Shaping a nanobody against a flavin reductase

The target is a flavin reductase from Eubacteriales, or possibly one domain of it. The site spans part of a helix, a nearby strand and adjoining loops.

Target sequence: MDNKAYQKMDYALCLLSAAADGKRHGCIVNSFHQVTSSFPPKFTVAVNKDHETCKAIQAAGSFSVTLLGADAPGEIIDLFGYKSGRVTDKFAGRAAETDSNGNPYLKEHMVSRIACKVVDQMEIGSFLLFVGQATEAEVLGDGRVLTLQAYTDRGKATPPTATVYRTVEINGYRCTVCGYVYEGESLPPDFRCPLCHAPAEKFVKIEK

The binder is a nanobody of 112 residues, which starts as: EVQLVESGGGLVQAGGSLRLSCVASGITLRDRFLAWYRQPPGNERDWVATILNDRASYADSVKGRFTVSRDNAKNTLYLQMNSLEPEDTATYYCWDREEDIWGQGTLVTVSS

Predicted structure:
Amino acid sequence: MDNKAYQKMDYALCLLSAAADGKRHGCIVNSFHQVTSSFPPKFTVAVNKDHETCKAIQAAGSFSVTLLGADAPGEIIDLFGYKSGRVTDKFAGRAAETDSNGNPYLKEHMVSRIACKVVDQMEIGSFLLFVGQATEAEVLGDGRVLTLQAYTDRGKATPPTATVYRTVEINGYRCTVCGYVYEGESLPPDFRCPLCHAPAEKFVKIEK
Amino acid sequence: EVQLVESGGGLVQAGGSLRLSCVASGITLRDRFLAWYRQPPGNERDWVATILNDRASYADSVKGRFTVSRDNAKNTLYLQMNSLEPEDTATYYCWDREEDIWGQGTLVTVSS
């Protein structure tokens, strides 16, 4: 298995945003993709279940997506690409707009925006995959979209909120028989692999 | 006329259970995005649970204790509340996203 194969994919970088319980949330995603071609189109987006933006979408049933322009300053990604503190409104001091579903978005340095209502969702590990049907769509600029590869080619780190394969940072154990990965600091006593039933002695700690 | 009417609230001791109902008229609940919210006394309205088709989402504070469900034949949304705590004391509302309408609410009081 050559993990470098996953790094050949490229993605538009987007600001995913939603409001719930009187609070505004946003995160940078690379997982916003069109999946149908009929009008109005449907899109998918995957978000980590632990992120406040995911919880806001679960509550509101809607979200806003804005596509970053290739000239977007890195400060937007520094701000929205990491988990926020609970007291920080990342939209404060910015010219935030509100879509017809009540969700925030930014126009500066963006090339397009698409507002969606959630029409389906699926749990995939630590992520939720939302299916959204477009309710608003607007061109915001003439430039090209900022892609993840273009962003990282500038020497920038992949934002933690992006959904890309990472071989580092897995805190866990690998089954030497079948390759199953247990995520955790330590194996429980008498643990057995849920796939092949190998005993805990067959597991090795994943080295960084 | 589109209406949502909640019922099933009341006084219950901590550790107890209640089932709330939200009966819809003027709309069919099938395939709709529906939610339960609650407003504790003197506080803001908080999200509790959402259902879309057969998939549910829950606020962290109620996960594992509350279950949302829908009976399409009765056109009714339910909230099963187990292991109730005094912090669950609130007026509970159902919400329909498509019409953006709320019910009148039903009061749940959980005593120590």
């Amino acid at each position: 298995m050559d993990n470098k194969a996953y790094q050949k994919m490229d993605y538009a970088l987007c600001l995913l945003s939603a409001a719930a319980d009187g609070k505004r949330h946003g995160c940078i995603v690379n997982s916003f993709h069109q999946v149908t071609s009929s009008f109005p189109p449907k899109f998918t987006v995957a978000v980590n279940k632990d992120h406040e933006t995911c919880k806001a979408i679960q509550a509101a049933g809607s979200f806003s997506v804005t596509l970053l322009g290739a000239d977007a300053p890195g400060e937007i990604i520094d701000l929205f690409g990491y988990k926020s503190g609970r007291v920080t409104d990342k939209f404060a001091g910015r010219a935030a707009e509100t879509d017809s579903n009540g969700n925030p978005y930014l126009k500066e340095h963006m090339v397009s925006r698409i507002a969606c209502k959630v029409v389906d969702q699926m749990e995939i590990g630590s992520f939720l995959l939302f299916v959204g049907q477009a309710t608003e769509a607007e061109v915001l600029g003439d430039g090209r979209v900022l892609t993840l590869q273009a962003y990282t080619d500038r020497g920038k780190a992949t934002p933690p909120t992006a959904t890309v394969y990472r071989t580092v940072e897995i805190n866990g154990y690998r089954c030497t028989v079948c390759g199953y990965v247990y995520e955790g600091e330590s194996l429980p006593p008498d643990f057995r692999c849920p796939l092949c039933h190998a005993p805990a002695e067959k597991f090795v700690k994943i080295e960084k | 006329e589109v209406q949502l009417v909640e019922s099933g609230g009341g006084l219950v001791q901590a550790g107890g259970s209640l089932r709330l109902s939200c009966v819809a008229s003027g709309i069919t609940l099938r395939d709709r995005f529906l939610a339960w919210y609650r407003q504790p006394p003197g506080n803001e309205r908080d999200w509790v649970a959402t259902i879309l088709n057969d998939r549910a989402s829950y606020a962290d504070s109620v996960k594992g204790r509350f279950t949302v469900s829908r009976d399409n034949a009765k056109n009714t949304l339910y909230l099963q509340m187990n292991s109730l705590e005094p912090e669950d004391t609130a007026t509970y509302y159902c919400w329909d996203r498509e019409e953006d309408i709320w019910g009148q609410g039903t009061l749940v009081t959980v005593s120590s």

Numbering is sequential along each chain and follows no antibody scheme. The target's helix presents K55 and I57 to A60, its loops supply D21 and G61, and its strand contributes K117 to Q121. Every structure and every effect on binding described here comes from computation, and none from experiment.

1. What happens when the nanobody takes F33Y in CDR1, T50K in CDR2 and E98L in CDR3? Predicted affinity falls sharply, and the starting design stays. In that design F33 rests against the target's A60 and G61, T50 hydrogen-bonds to the backbone of target Q58, and E98 has no lasting partner. The variant cannot be placed reliably. An added hydroxyl and a long lysine may crowd the helix, but no single substitution can be blamed.

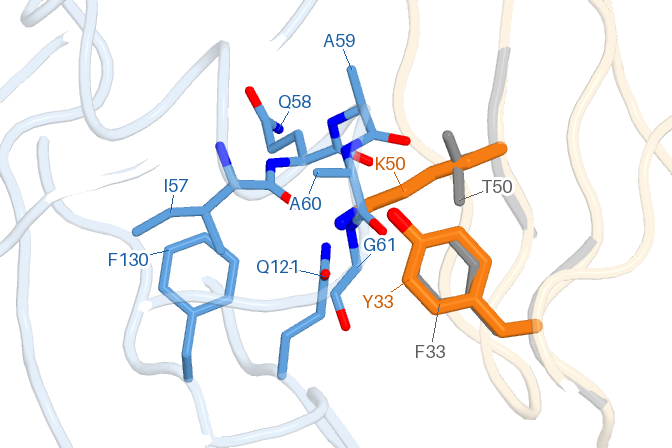
F33Y and T50K laid onto the earlier pose near target Q58, A60 and G61, with old side chains gray, new ones orange and target residues blue. These views use one predicted model apiece and draw its polar contacts as dashes; only those that persist from model to model count as bonds in the text.

2. How does the nanobody fare with F33L and, in CDR2, S57T? It is predicted to bind far worse, so neither is kept. S57 normally lies against target Q58 and hydrogen-bonds to it and to Q121, whereas the variant has no dependable binding position. Leucine lacks the flat ring and threonine adds a methyl beside the hydroxyl, so either might spoil a close fit.

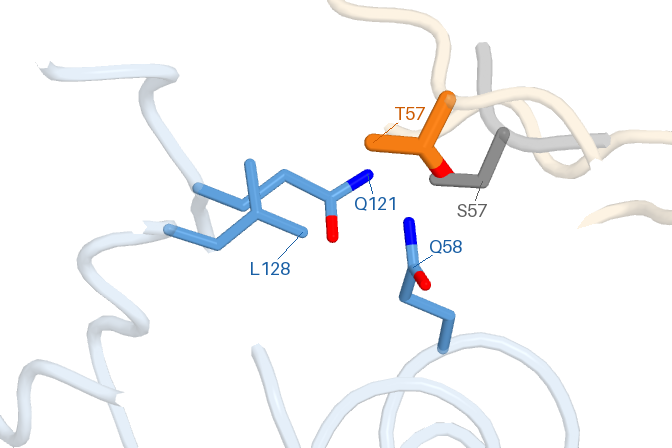
S57T beside target Q58, Q121 and L128.

3. What do N53R and R55G in CDR2 do alongside E98D? Predicted affinity rises, and all three carry forward. Glycine gives up R55's salt bridge to target D120 and its hold on Q121, while position 53 still only grazes target V119 and D120. D98, however, forms a salt bridge with target K117 that E98 does not. The shorter acid may place its charge better, though this step does not isolate it.

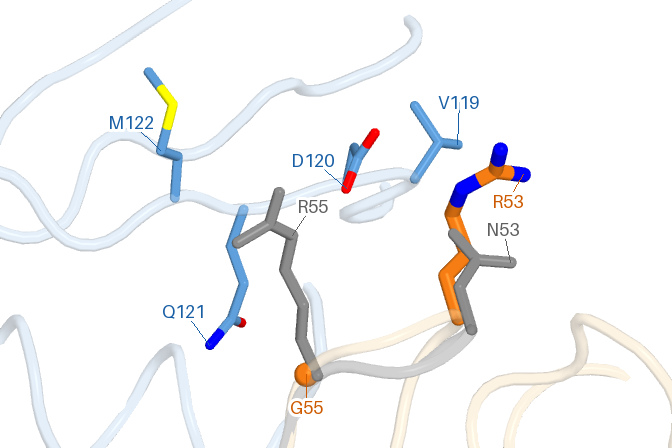
R55G and N53R near target V119, D120 and Q121.

4. Where do L52V and D54S in CDR2, with D100N in CDR3, take us? The variant is predicted to bind better and becomes the best design so far. L52 covers target V118 to D120, whereas V52 covers V119 to Q121, and the binder's F33 now reaches V118. Unlike D54, S54 hydrogen-bonds to target D120 through backbone and side chain. Position 100 stays out of contact, and the binder's W47 loses its backbone hydrogen bond to target D21. Replacing an acid with a hydroxyl near the acidic D120 plausibly helps.

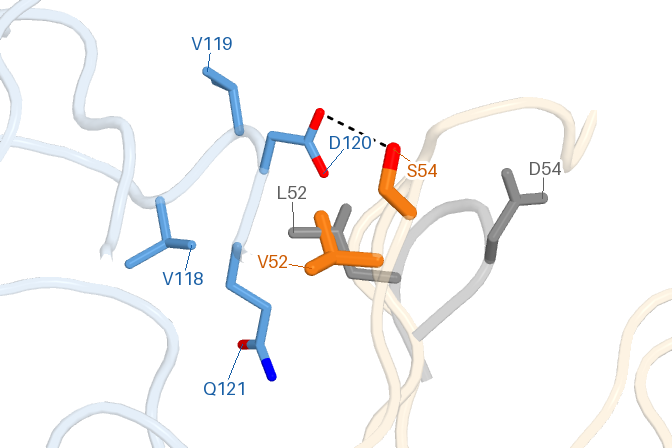
L52V and D54S along target V118 to Q121.

5. What follows from F33L and R53N together with R97L in CDR3? By the model, binding is much less likely, and the set is dropped. In the best design so far, R53 has gained a salt bridge to target D120, while R97 lies against target G61 and K117 and hydrogen-bonds to the backbone of G61 and V118. The variant's contacts are uncertain, but asparagine cannot supply that charge, nor a leucine side chain those hydrogen bonds. F33's ring is gone too.

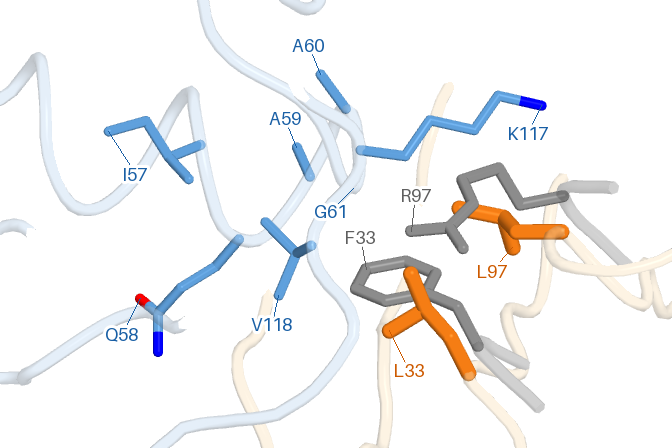
F33L and R97L near target A60, G61, K117 and V118.

6. Suppose we pair R32N in CDR1 with G55R and A56T in CDR2: what then? Predicted affinity falls steeply, and the step 4 design stands. Position 32 stays clear of the target, and 56 still only brushes target Q121. Where glycine makes little contact, R55 leans on Q121 and hydrogen-bonds to its backbone. Meanwhile S54 loses its hydrogen bonds to target D120, and D98 its salt bridge to target K117. These losses may outweigh the gain, though which substitution causes them is unclear.

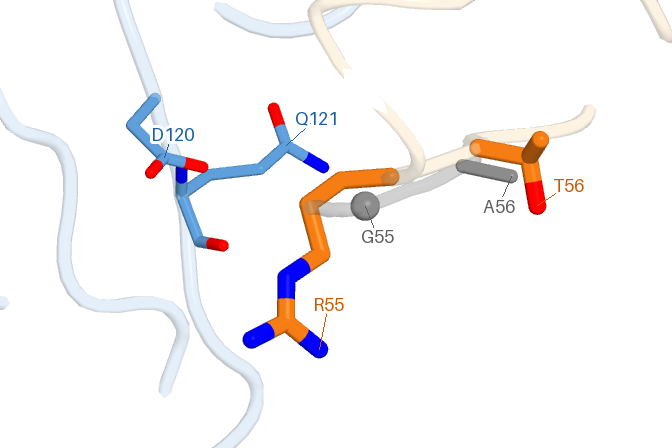
G55R and A56T beside target D120 and Q121.

7. How about A56W with R97K? This variant is predicted to bind much worse and is set aside, with no trustworthy placement on the target. Lysine keeps the charge but lacks arginine's broad guanidinium group, which may be needed to span the backbone of target G61 and V118. A bulky tryptophan, where alanine just skims target Q121, could also be responsible.

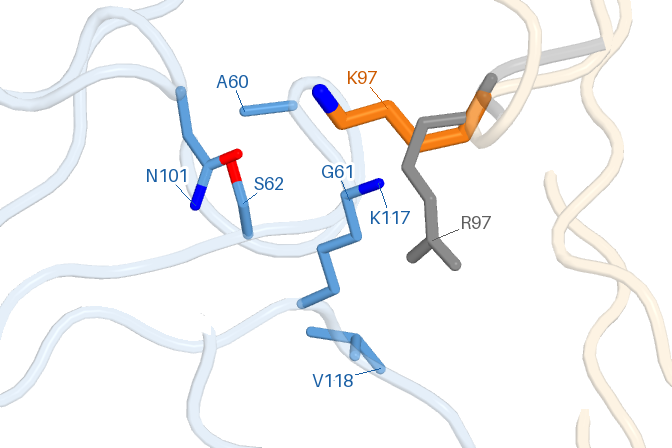
R97K near target G61, K117 and V118.

8. What comes of R53K and G55K? The model makes this nanobody more likely to bind, and it becomes the best design so far. K53 still rests on target D120 but loses arginine's salt bridge. The binder's new K55 now bridges to D120, lies along target Q121 and hydrogen-bonds to its backbone. S54's hydrogen bonds vanish, as in step 6, but here position 55 pairs with the acid and D98 keeps its partner, which may explain the difference.

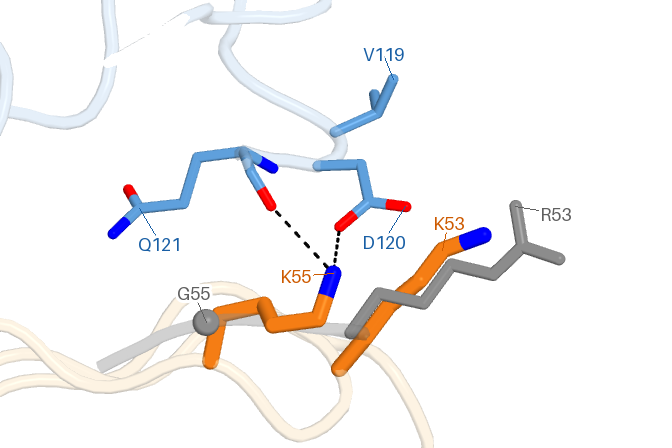
G55K and R53K beside target V119, D120 and Q121.

9. Which way do T50Y, K55H and R97W move the prediction? Predicted affinity falls a long way, so the step 8 design remains. The model cannot settle on a complex. Rings replace side chains that hydrogen-bond to the target's backbone at Q58, Q121, G61 and V118, and they probably cannot reproduce that geometry. Histidine, being mostly neutral, is also a poorer partner for target D120.

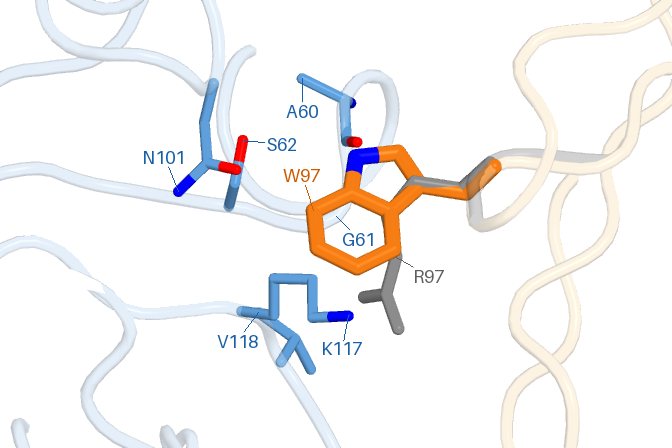
R97W laid onto the earlier pose near target G61, K117 and V118.

10. What is the effect of F33I, V52K and S57N? The nanobody is far less likely to bind, by the model, and none is retained. With its position unresolved, we can reason only from the old contacts. Isoleucine removes the ring lying over target A60, G61 and V118, lysine puts a long, charged chain where valine fits against the strand, and asparagine may misalign serine's hydrogen bonds to target Q58 and Q121.

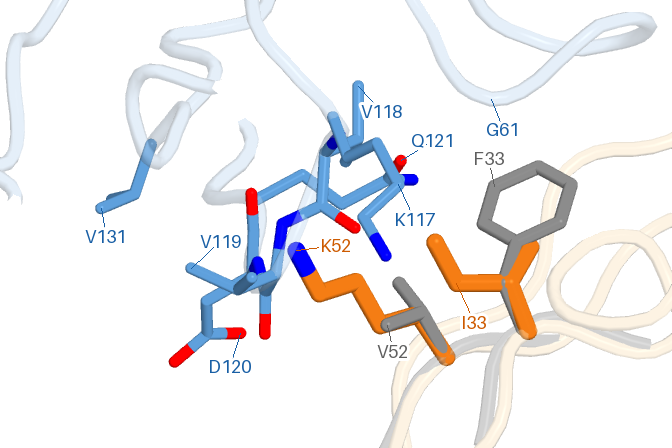
F33I and V52K laid onto the earlier pose near target G61 and V118 to Q121.

11. And if the substitutions are V52R, K53P and R97M? Predicted binding is far worse, no convincing complex emerges, and the best design so far is unchanged. Methionine is long but cannot donate R97's hydrogen bonds to the target backbone. In CDR2, arginine may overfill valine's place beside target V119, while proline could bend the loop away from target D120.

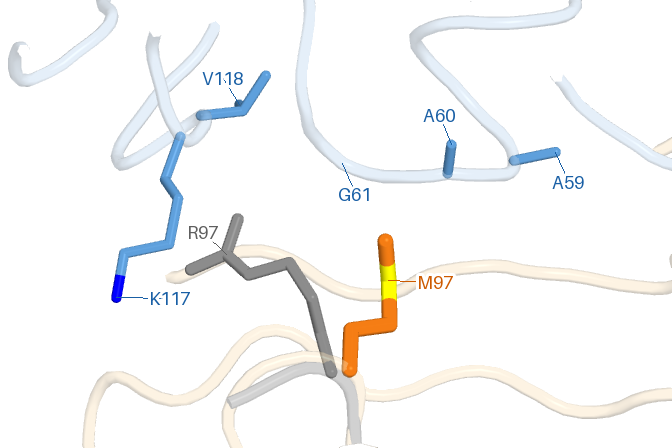
R97M laid onto the earlier pose near target G61, K117 and V118.

12. What should we expect of A56L and R97D? Predicted affinity falls heavily, and the pair is discarded. The new contacts cannot be read with confidence. Aspartate is short and negative, an unlikely match for the backbone carbonyls of target G61 and V118, even with K117 nearby. As in step 7, extra bulk at binder position 56, next to target Q121, may contribute.

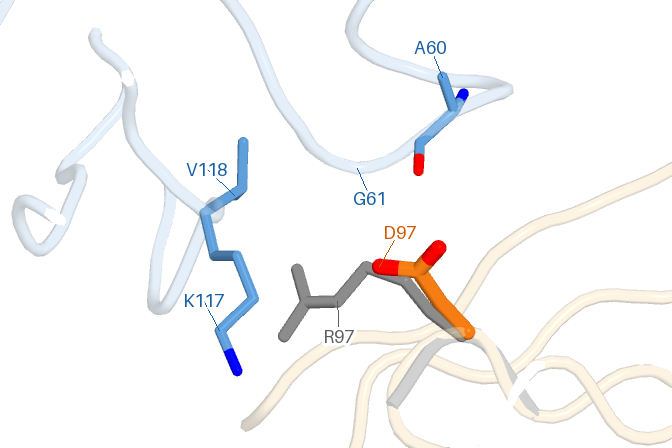
R97D laid onto the earlier pose near target A60, G61, K117 and V118.

13. How does the design respond to V52S, K55E and S57L? It is predicted to bind far worse, and the substitutions are not carried on. No reliable arrangement is found, but chemistry suggests reasons. Glutamate turns an attraction to target D120 into likely repulsion, serine offers the strand less nonpolar surface than valine, and leucine has no hydroxyl for target Q58 and Q121.

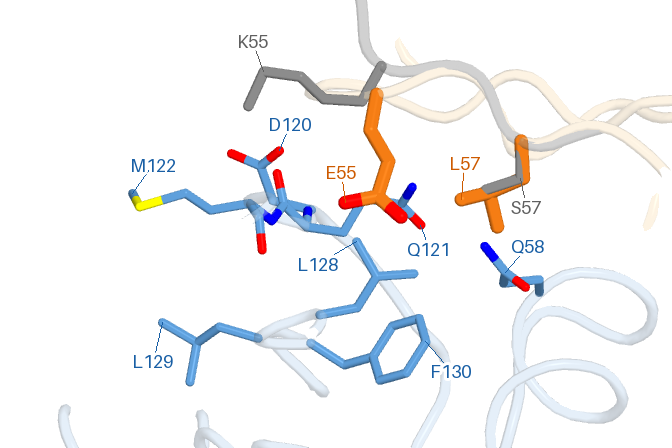
S57L and K55E laid onto the earlier pose near target Q58, D120 and Q121.

14. What does the model make of K53L, K55N and S57H? It finds binding much less likely, so we stay with the step 8 design. The variant's placement is doubtful. It lacks the positive charges beside target D120, and a histidine ring may not fit where serine links target Q58 and Q121.

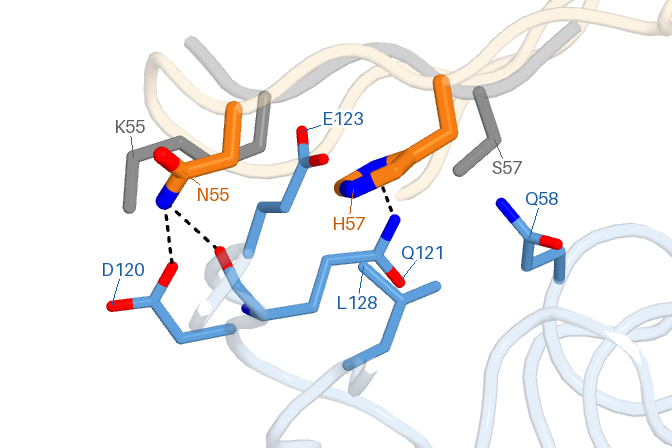
S57H and K55N near target Q58, D120 and Q121.

15. Where do F33S and R97I leave us? Predicted affinity falls greatly, and neither is adopted. F33 and R97 both meet target G61 and V118, and the variant without them has no well-defined binding position. Serine probably leaves a gap where the ring sits, and isoleucine's side chain cannot hydrogen-bond.

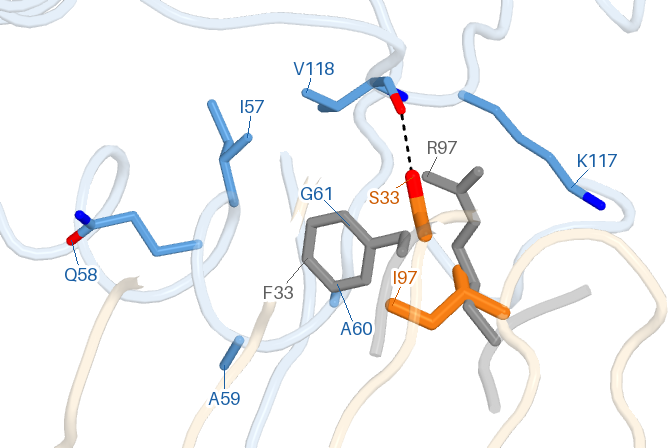
R97I and F33S near target A60, G61, K117 and V118.

16. What happens with F33H plus W95L and D98E in CDR3? The variant is predicted to bind much worse and is not kept. Its contacts are unresolved, but it alters the rings that rest on target A60, making one smaller and more polar and replacing the other with leucine. It also restores the glutamate that has no salt bridge to target K117 in the starting design. Any of these could matter.

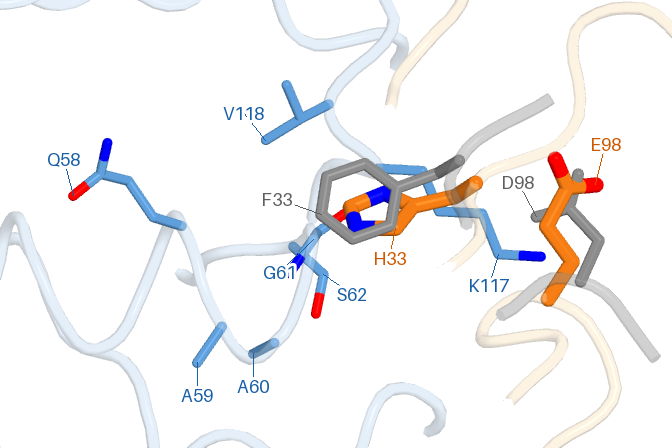
F33H and D98E near target A60, G61, K117 and V118.

The best design overall comes from step 8 and is predicted to bind far better than the start. It carries L52V, N53K, D54S, R55K, E98D and D100N.

Final sequence: EVQLVESGGGLVQAGGSLRLSCVASGITLRDRFLAWYRQPPGNERDWVATIVKSKASYADSVKGRFTVSRDNAKNTLYLQMNSLEPEDTATYYCWDRDENIWGQGTLVTVSS

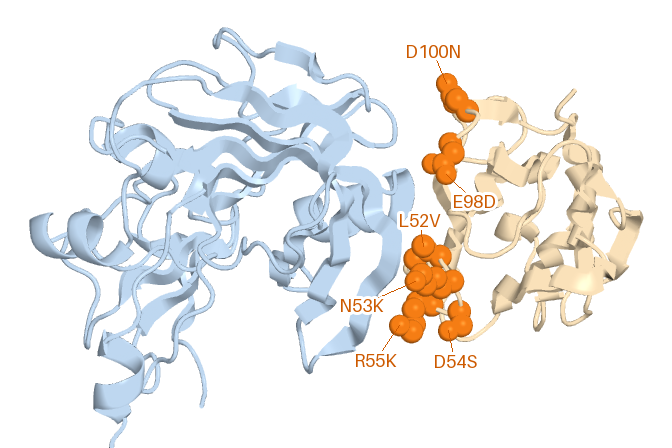
The whole final complex, with the target pale blue, the binder pale orange and side chains that differ from the start as orange spheres.

What, then, does this target want from a binder? Around its small A60 and G61, the predictions favor aromatic rings, supplied by F33 and W95, and an arginine at binder position 97 to hydrogen-bond to the backbone of target G61 and V118. Along the helix they favor small hydroxyl side chains, with T50 and S57 engaging target Q58, and S57 also reaching Q121. The nanobody's framework helps here: Y37 bonds to the backbone of target A59, W47 lies over target Q58 and A59, and D60 pairs with the target's K55.

Along the strand, the predictions favor a compact valine at binder position 52 and complementary charges, with lysines at 53 and 55 beside target D120, a neutral serine between them, and aspartate at 98 facing target K117. They disfavor designs that replace F33 or R97, enlarge binder positions 50, 56 or 57, or put an acid at 55. Since every step changes several residues at once, these preferences are inferences from combinations.